The starting design is a 68-residue minibinder with three helices, set against a response regulatory domain-containing protein from Alphaproteobacteria.

Target sequence: MPLRILVVEDEMTIALMIEDMLIQLGHEVVELAMRLPRAEELARQAAFDLALLDVNLDGRKSFPVADILSARGIPFVFATGYGASGLENGYSHCPVVTKPFMMEDLKTVIDSLPLPRA

Starting binder: MSEAEDAYNAAAIAFMTAGEALRGILTTKESLEIVKEMAKKQFPAEHVDEIFRRLFARFEKRKREFGQ

The predicted pose of the binder on its target:
């Protein structure tokens, strides 16, 4: 089932590859945010099914975005270089994909989420 | 795994690695070109060219949005 996905990633080269992976998996990237204020705005207001959040966004942690998504009940996956053991602020249990990752890694973590399905 | 899937996985690893290592040093276009040329040394050109054609198209779309 196609998902509408918010991608939060501050490096365009990485963002382009992530977008290609998601489209190849049959999903749609409805918004891309490269900076924390824009990501927070989209997290509050935009319509989407899932967010993929880089933990480090332009020198800042993306946890404020995760807080907003949690309050809205929107599932999200962290993308990080540290893996699950590097997550803080109550997010150590969240789904994670470690950069660099392959399309299959991304598919696996998305498929593991308790998302509404047809 | 097919040659196409192997080339794609290698490109994904190379792009994310280069994007992280070279952030703030190279433009997105320069990073795309460098990773493309590296991948062509290890994988058949037809698979690499297909992947990078899509990525360049996405870059052009996003470049207008973000000014990169």
């Amino acid at each position: 089932m196609p998902l509408r996905i918010l991608v939060v990633e501050d490096e365009m080269t990485i963002a382009l590859m992530i977008e290609d992976m998601l489209i190849q998996l049959g999903h749609e990237v409805v918004e891309l945010a490269m900076r924390l204020p824009r990501a927070e705005e989209l997290a509050r207001q935009a319509a989407f099914d899932l967010a993929l959040l880089d933990v480090n966004l332009d020198g800042r942690k993306s946890f404020p975005v995760a807080d907003i998504l949690s309050a809205r009940g929107i599932p999200f996956v962290f993308a990080t270089g540290y893996g699950a053991s590097g997550l803080e602020n109550g997010y150590s249990h969240c789904p994670v994909v470690t950069k660099p990752f392959m399309m299959e890694d991304l598919k696996t973590v998305i498929d593991s989420l308790p998302l509404p399905r047809a | 795994m097919s040659e196409a899937e192997d080339a794609y996985n290698a490109a994904a690893i190379a792009f994310m690695t280069a994007g992280e290592a070279l952030r703030g040093i190279l433009t997105t276009k320069e990073s795309l070109e460098i990773v493309k040329e590296m991948a062509k040394k290890q994988f058949p050109a037809e698979h690499v060219d297909e992947i990078f054609r899509r990525l360049f198209a996405r870059f052009e779309k996003r470049k207008r949005e973000f000014g990169q």

Binder helix 1 lies across target Thr13, Met17 and Met21 and the loop from Pro100 to Met102. Helix 2 touches target Met12, while helix 3 follows target Leu16, Glu19 and Asp20 toward Leu32 and Met34. All structures and binding outcomes here are computed predictions, with no experimental measurement behind them. Each round alters the template, meaning the best design so far, and is compared with it.

## Round 1: position 12

Binder Ala12 rests on target Met17. Judge the p.Ala12Val variant: does predicted binding drop?

Yes, it drops, and the template stays. Valine reaches target Met21 as well as Met17, but binder Ile13, Met16 and Arg62 lose their respective contacts with target Phe101, Met21 and Leu16. The extra bulk probably disturbs the surrounding fit.

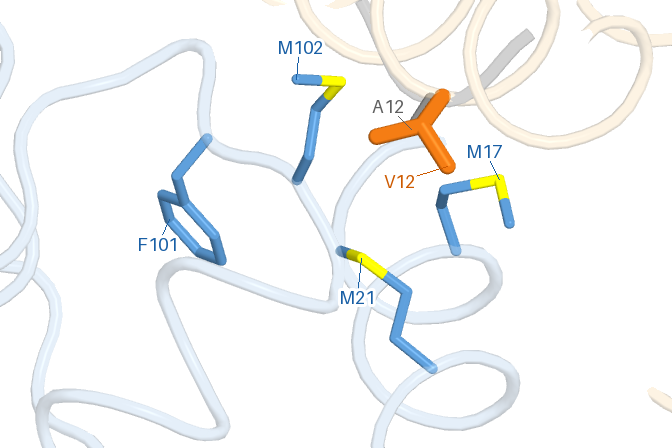
The p.Ala12Val site, with the old side chain gray, the new one orange, and target Met17, Met21, Phe101 and Met102 blue. In every panel, a dashed line is a polar contact in that particular model; only those that persist from model to model count as bonds in the text.

## Round 2: positions 58 and 59

Binder Arg58 lies against target Glu19, Asp20 and Ile23, forming a salt bridge with Asp20, and binder Phe59 touches target Leu16. Does p.Arg58Leu + p.Phe59Tyr impair binding?

No, predicted binding improves, and this becomes the template. Both new residues keep the old packing partners. The salt bridge goes, but binder Lys61 pairs with target Glu19, Arg54 reaches target Gln24, and Arg62 hydrogen-bonds to the target Val29 backbone. Position 58 seems not to need a charge, though neither substitution can be credited alone.

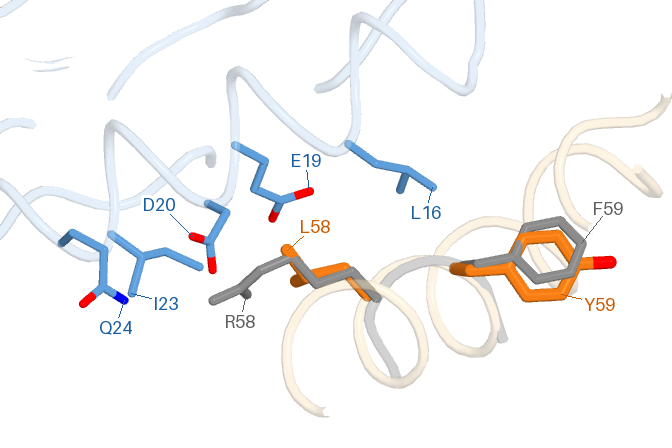
The p.Arg58Leu + p.Phe59Tyr pair beside target Leu16, Glu19, Asp20, Ile23 and Gln24.

## Round 3: positions 8 and 19

Binder Tyr8 contacts target Met17, Asp20, Met21, Gln24 and Met103, hydrogen-bonding to Asp20 and the Met21 backbone. Binder Gly19 grazes target Glu11, Thr13 and Ile14. Is p.Tyr8Val + p.Gly19Tyr harmful or helpful to the complex?

Very harmful, by prediction, and the binder can no longer be placed reliably. Valine lacks tyrosine's reach and hydroxyl, while a ring at position 19 may crowd the target. Either could be responsible.

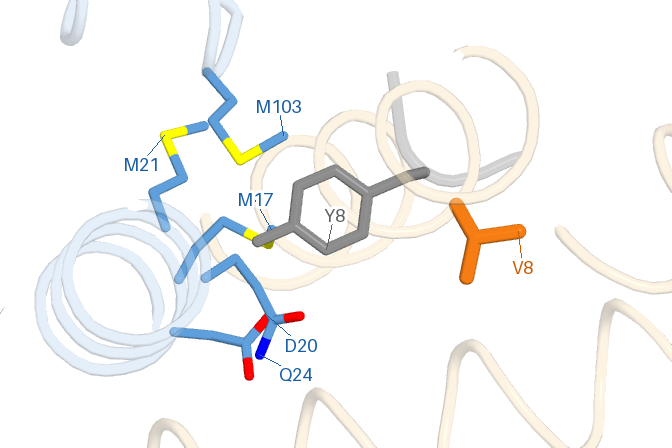
The p.Tyr8Val substitution laid onto the template's pose, near target Met17, Asp20, Met21, Gln24 and Met103.

## Round 4: position 31

Binder Ser31, in helix 2, only brushes target Thr13. Should p.Ser31Ile be avoided?

No, it boosts predicted binding and joins the template. Isoleucine settles against target Thr13, probably filling space that serine leaves open. Binder Arg23 also no longer sits near the like charge of target Lys99, although binder Glu20 loses its salt bridge to that lysine.

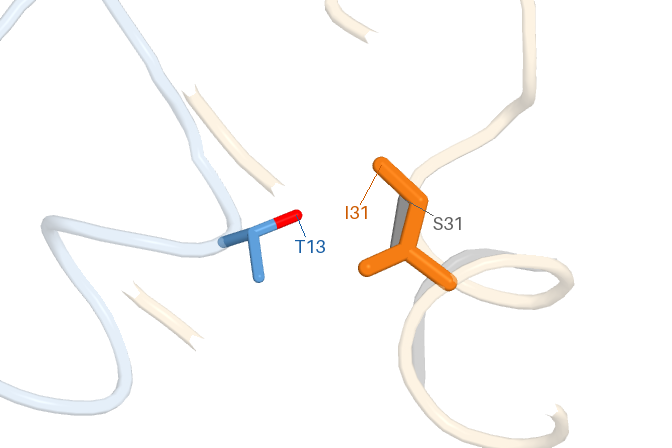
The p.Ser31Ile substitution next to target Thr13.

## Round 5: position 31

Binder Ile31 now leans on target Thr13. What is the expected binding outcome of p.Ile31His?

Probably unchanged binding, so isoleucine stays. Histidine keeps the contact with target Thr13 and adds a hydrogen bond to it. Reaching this threonine may matter more than whether the side chain is polar.

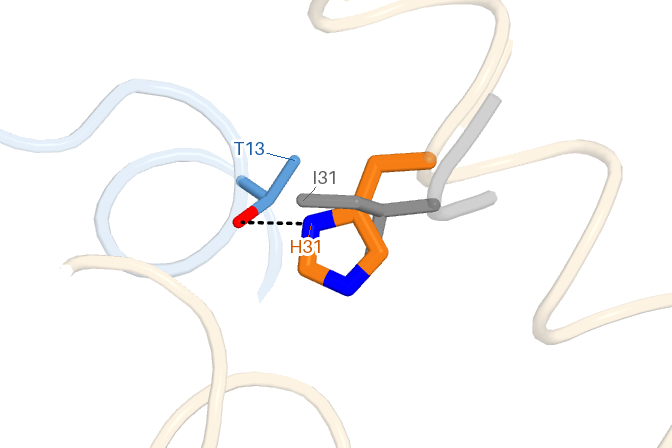
The p.Ile31His substitution next to target Thr13.

## Round 6: positions 12 and 66

Binder Ala12 touches target Met17, and binder Phe66 covers target Met12, Leu32 and Met34. Judge p.Ala12Leu + p.Phe66Ser: does modelled binding drop?

Yes, sharply. Neither new residue keeps a stable contact with the target. Leucine may be too large for position 12, and serine too small and polar for the hydrophobic patch, but their effects cannot be separated.

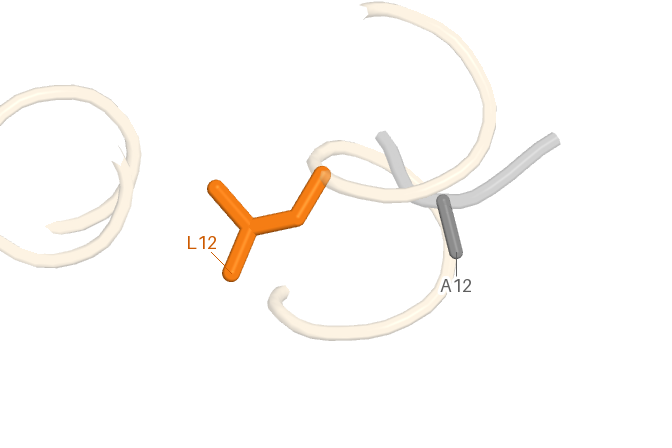
The p.Ala12Leu site, with the template laid onto the new pose and no target residue near enough to draw.

## Round 7: positions 11 and 65

Binder Ala11 scarcely reaches target Met17, and binder Glu65 skims target Leu32. Does p.Ala11Glu + p.Glu65Asp impair binding?

Yes, predicted binding is severely impaired, and no dependable bound arrangement emerges. The faint original contacts do not explain so large a loss. One possibility is that a charge at position 11 sits badly beside the target's nonpolar Met17.

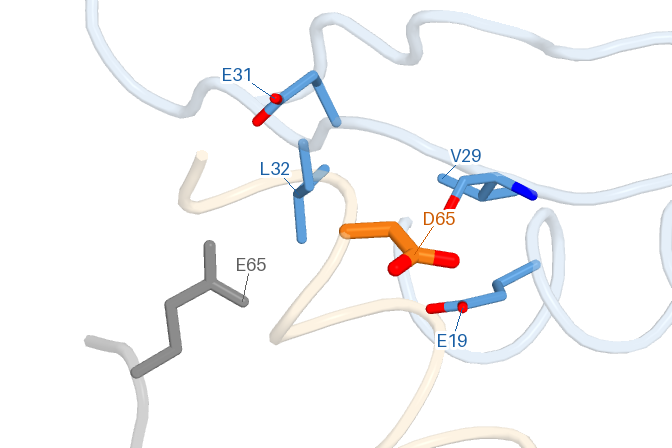
The p.Glu65Asp substitution laid onto the template's pose, with target Glu19, Val29, Glu31 and Leu32.

## Round 8: positions 15 and 19

Binder Phe15 lies on target Thr13 and Met17, while binder Gly19 lightly meets target Glu11, Thr13 and Ile14. Is p.Phe15Thr + p.Gly19Ile harmful or helpful?

It is predicted to be very harmful, and the binder sits differently. Its Thr15 has no lasting contact, and Ile19 only grazes target Thr13. Lost hydrophobic surface at 15, added bulk at 19, or both may displace helix 1.

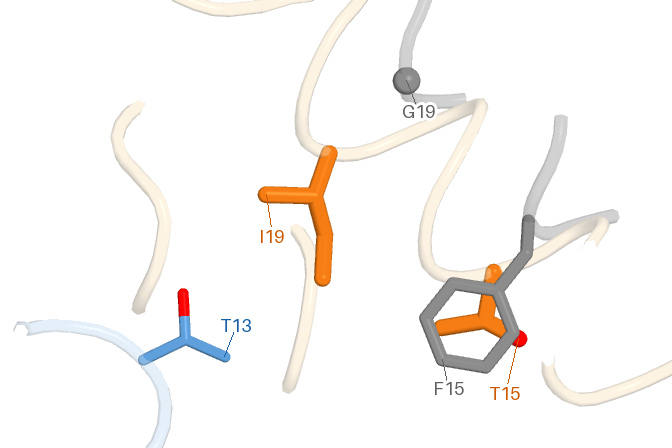
The p.Phe15Thr + p.Gly19Ile pair and target Thr13, with the template laid onto the new pose.

## Round 9: position 23

Arg23, in a binder loop, forms a salt bridge with target Asp10 and touches target Glu11. Should p.Arg23Leu be avoided?

Yes, computed binding drops. Leucine still touches target Glu11 but cannot pair with Asp10, which suggests that this acidic target loop favors a positive partner.

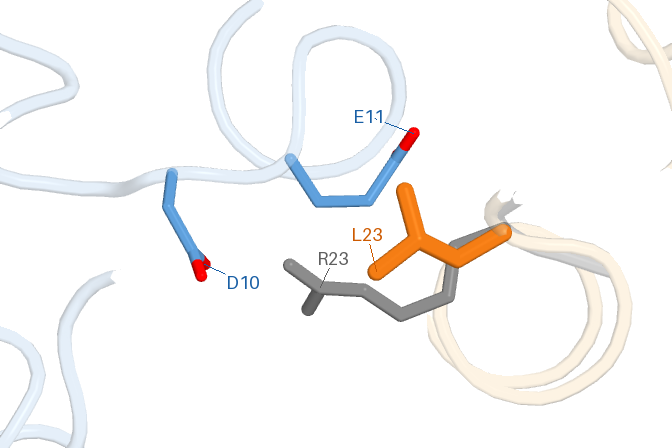
The p.Arg23Leu substitution beside target Asp10 and Glu11.

## Round 10: positions 17 and 55

Binder Thr17 hydrogen-bonds with target Tyr82, and binder Leu55, in helix 3, rests on target Met17 and Asp20. What is the expected outcome of p.Thr17Val + p.Leu55Thr?

Probably much weaker binding, with no trustworthy placement of the binder. Valine removes a hydroxyl, while threonine puts a shorter, polar side chain by target Met17. This round alone cannot say which matters.

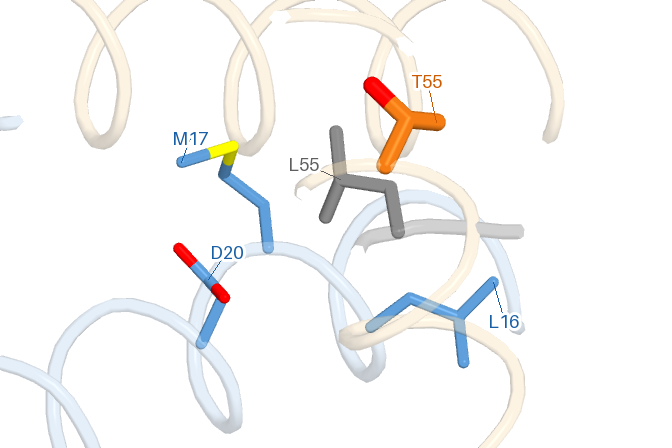
The p.Leu55Thr substitution laid onto the template's pose, near target Leu16, Met17 and Asp20.

## Round 11: position 15

The ring of binder Phe15 spans target Thr13 and Met17. Judge p.Phe15Leu: does predicted binding drop?

Yes, steeply. The binder shifts to another pose, where leucine finds no consistent partner. With this template's other side chains, the ring appears to help hold helix 1 in place.

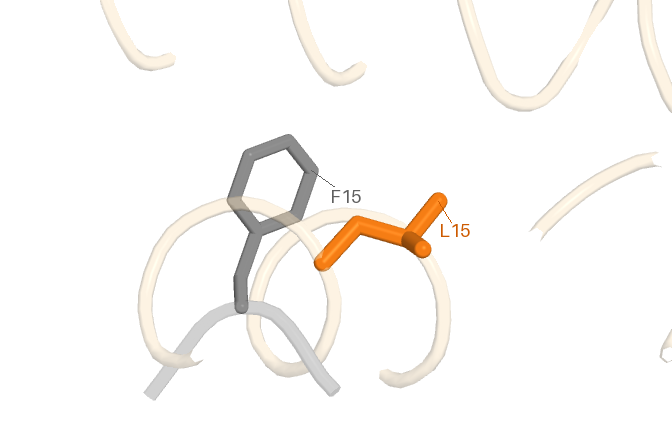
The p.Phe15Leu site, with the template laid onto the new pose and no target residue in drawing range.

## Round 12: position 16

Binder Met16 nestles among target Ile14, Met17, Met21, Pro100 and Phe101. Does p.Met16Phe impair binding?

Yes, modelled binding is greatly impaired. The pose changes, and phenylalanine has no firm hold on the target. This hydrophobic pocket probably accepts a flexible chain more easily than a broad, rigid ring.

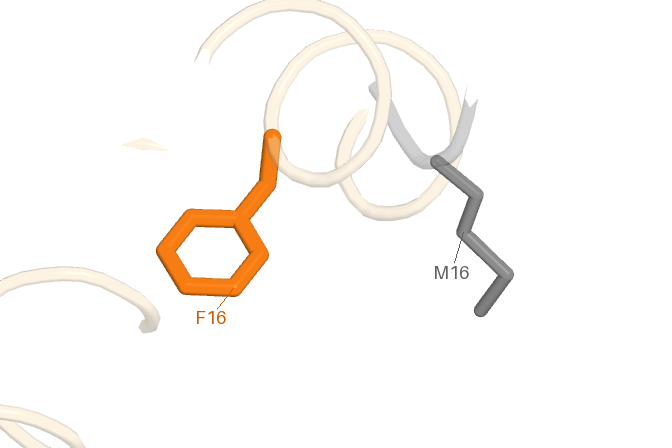
The p.Met16Phe site, with the template laid onto the new pose and no target residue close enough to show.

## Round 13: positions 16, 28 and 58

Binder Met16 fills that pocket, Thr28 touches target Met12, and Leu58 meets target Glu19, Asp20 and Ile23. Is p.Met16Arg + p.Thr28Val + p.Leu58Met harmful or helpful?

Strongly harmful, in the prediction. Of the pocket residues, binder Arg16 retains only target Ile14. Binder Val28 adds target Thr13, and Met58 trades target Ile23 for Leu16. A charge at the nonpolar pocket is a plausible cause, but it is not tested alone.

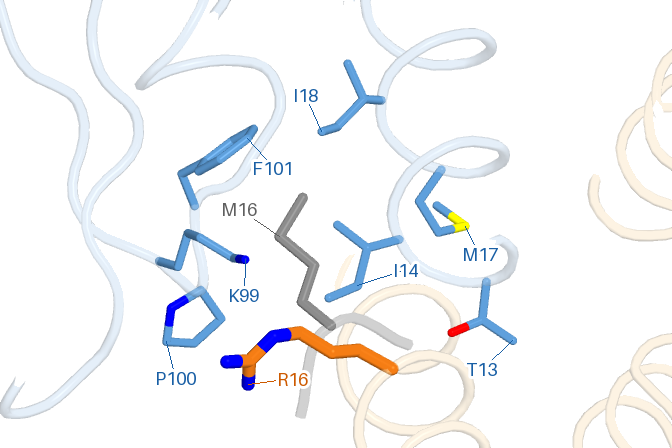
The p.Met16Arg substitution with target Thr13, Ile14, Met17, Ile18, Lys99, Pro100 and Phe101.

## Round 14: position 5

Binder Glu5, early in helix 1, has no regular contact with the target. Should p.Glu5Asp be avoided?

Not necessarily; it is predicted to be neutral, and the template stays. Aspartate finds no partner either, so shortening this side chain while keeping its charge probably changes little.

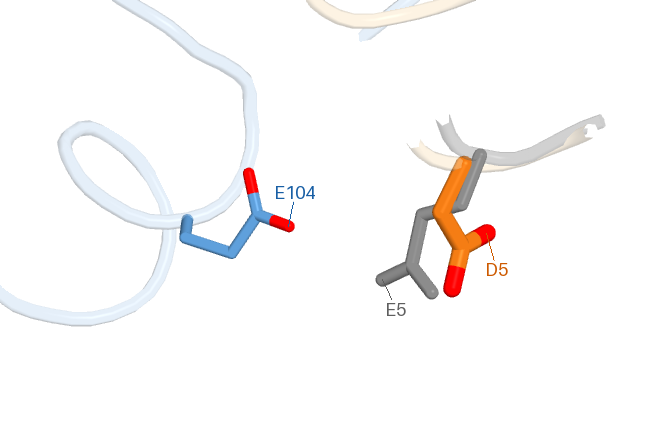
The p.Glu5Asp substitution with target Glu104.

## Round 15: positions 28, 55 and 66

Binder Thr28 meets target Met12, Leu55 meets target Met17 and Asp20, and Phe66 covers target Met12, Leu32 and Met34. What is expected of p.Thr28Leu + p.Leu55His + p.Phe66Met?

Probably greatly diminished binding. Binder Leu28 adds target Thr13, His55 exchanges target Asp20 for Leu16, and Met66 keeps the ring's partners. Binder Arg54 loses target Gln24, and Arg62 loses target Met12. These modest changes do not readily explain the decline, though polar histidine may suit position 55 poorly.

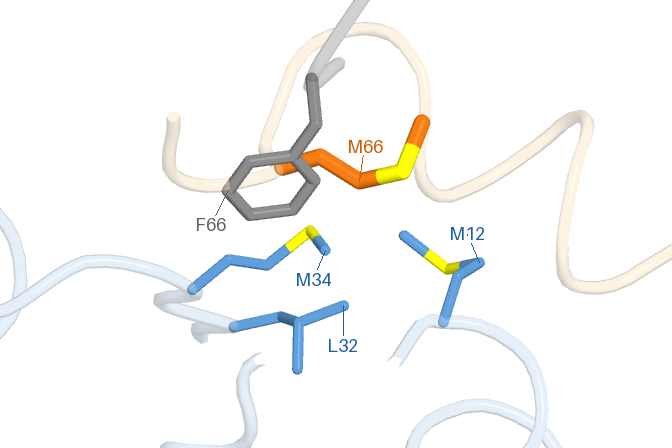
The p.Phe66Met site by target Met12, Leu32 and Met34, with the template laid onto the new pose.

## Round 16: position 62

Binder Arg62 stretches across target Met12, Leu16 and Leu32 and forms a salt bridge with target Glu19. Judge p.Arg62Glu: does computed binding drop?

Yes, heavily. The binder adopts a different pose, with no sustained contact from Glu62. Charge reversal likely turns attraction to target Glu19 into repulsion, and the shorter chain offers less packing surface.

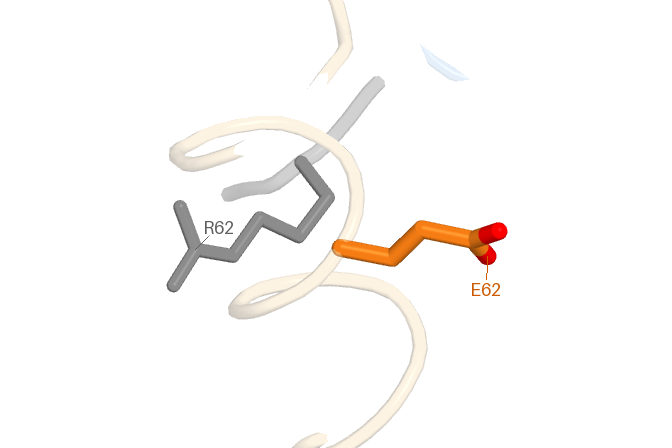
The p.Arg62Glu site, with the template laid onto the new pose and no target residue near enough to appear.

## Round 17: position 17

Binder Thr17 hydrogen-bonds to target Tyr82 through both backbone and side chain. Does p.Thr17Val alone impair binding?

No; predicted binding is left about intact, and the template is kept. Valine rests on target Pro100 instead, so the hydrogen bonds seem dispensable. The loss in round 10 therefore points to p.Leu55Thr, alone or in combination.

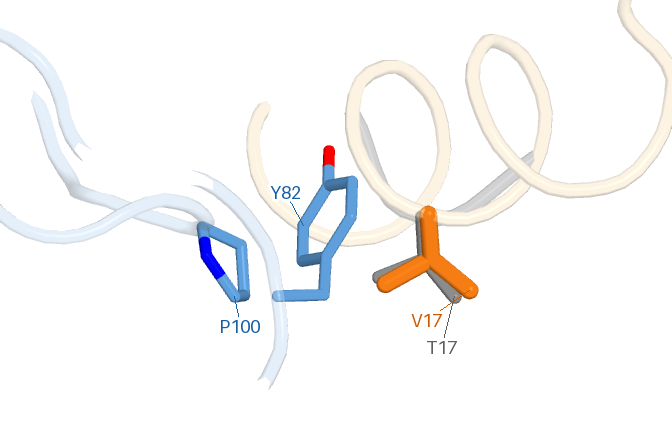
The p.Thr17Val substitution with target Tyr82 and Pro100.

## Round 18: positions 15, 20 and 66

Binder Phe15 lies on target Thr13 and Met17, Glu20 touches target Tyr82, and Phe66 covers target Met12, Leu32 and Met34. Is p.Phe15Leu + p.Glu20Leu + p.Phe66Tyr harmful or helpful?

Helpful, by prediction, and all three enter the template. Binder Leu15 keeps only target Thr13, while Leu20 lies against target Ile14 and Lys99. Binder Tyr66 gives up target Met12, retains Leu32 and Met34, and hydrogen-bonds to the Leu32 backbone. Since p.Phe15Leu alone fares very badly, one or both companions appear to compensate, perhaps by securing the pose through the new packing or hydrogen bond.

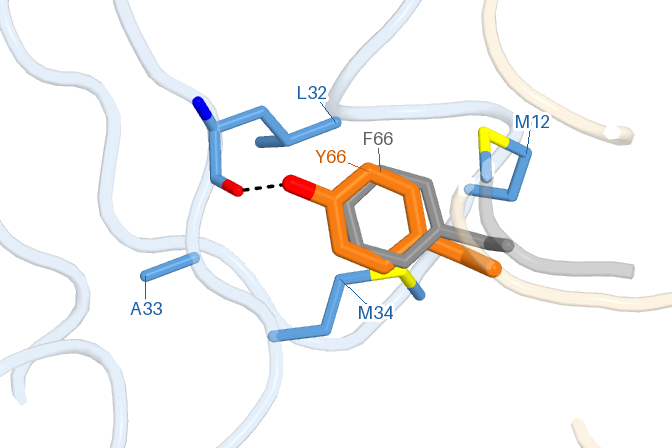
The p.Phe66Tyr substitution beside target Met12, Leu32, Ala33 and Met34.

## Round 19: position 13

Binder Ile13 sits against target Pro100, Phe101 and Met102. Should p.Ile13His be avoided?

Not necessarily; modelled binding is about the same, and isoleucine stays. Histidine touches only target Pro100, suggesting that this position need not cover the whole loop.

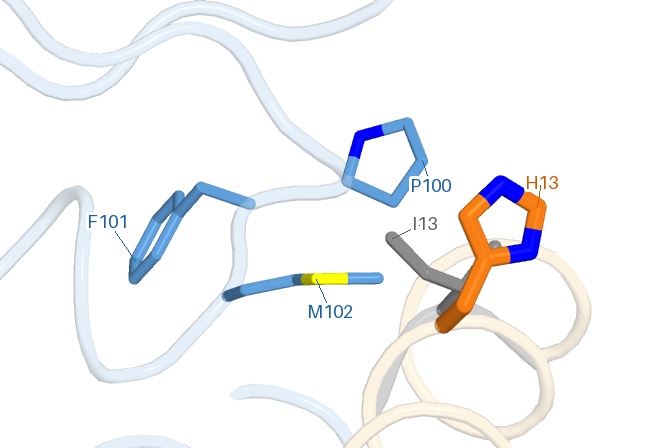
The p.Ile13His substitution by target Pro100, Phe101 and Met102.

## The resulting design and what the target favors

The best design is the round 18 template, whose predicted binding is far better than the start's and whose interface is modelled with confidence. It carries p.Phe15Leu + p.Glu20Leu + p.Ser31Ile + p.Arg58Leu + p.Phe59Tyr + p.Phe66Tyr.

Final binder: MSEAEDAYNAAAIALMTAGLALRGILTTKEILEIVKEMAKKQFPAEHVDEIFRRLFALYEKRKREYGQ

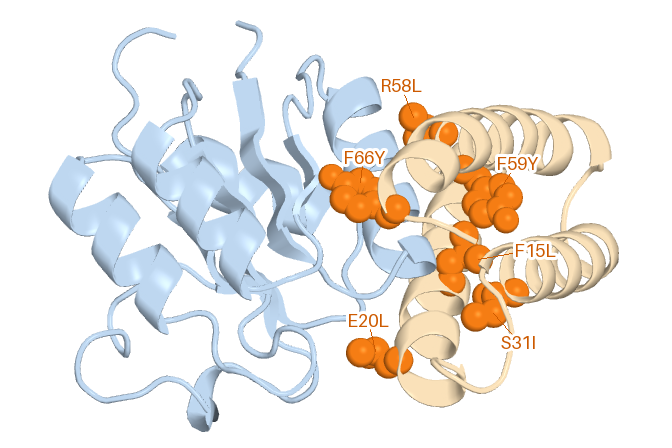
The whole final complex, with the target pale blue, the binder pale orange, and side chains that differ from the start as orange spheres.

The predictions favor a closely fitted hydrophobic center around target Met17 and Met21. On the binder, this means a small Ala12, a flexible Met16 and probably a nonpolar Leu55, with Tyr8 supplying packing and hydrogen bonds. Around that center, they favor binder Arg23 opposite target Asp10, binder Arg62 opposite target Glu19, and a side chain larger than serine, such as isoleucine or histidine, at position 31.

Leucines at binder positions 20 and 58 and tyrosines at 59 and 66 are favored in the combinations tried, and Leu15 is supported only alongside Leu20 and Tyr66. Positions 5, 13 and 17 tolerate the single substitutions tested.

The predictions argue against added bulk at binder position 12, a phenyl ring at 16, removing the charge at 23 and reversing it at 62. Less certainly, because the evidence comes from combined substitutions, they also disfavor small replacements at 8 or 66, charges at 11 or 16, large residues at 19 and polar ones at 15 or 55.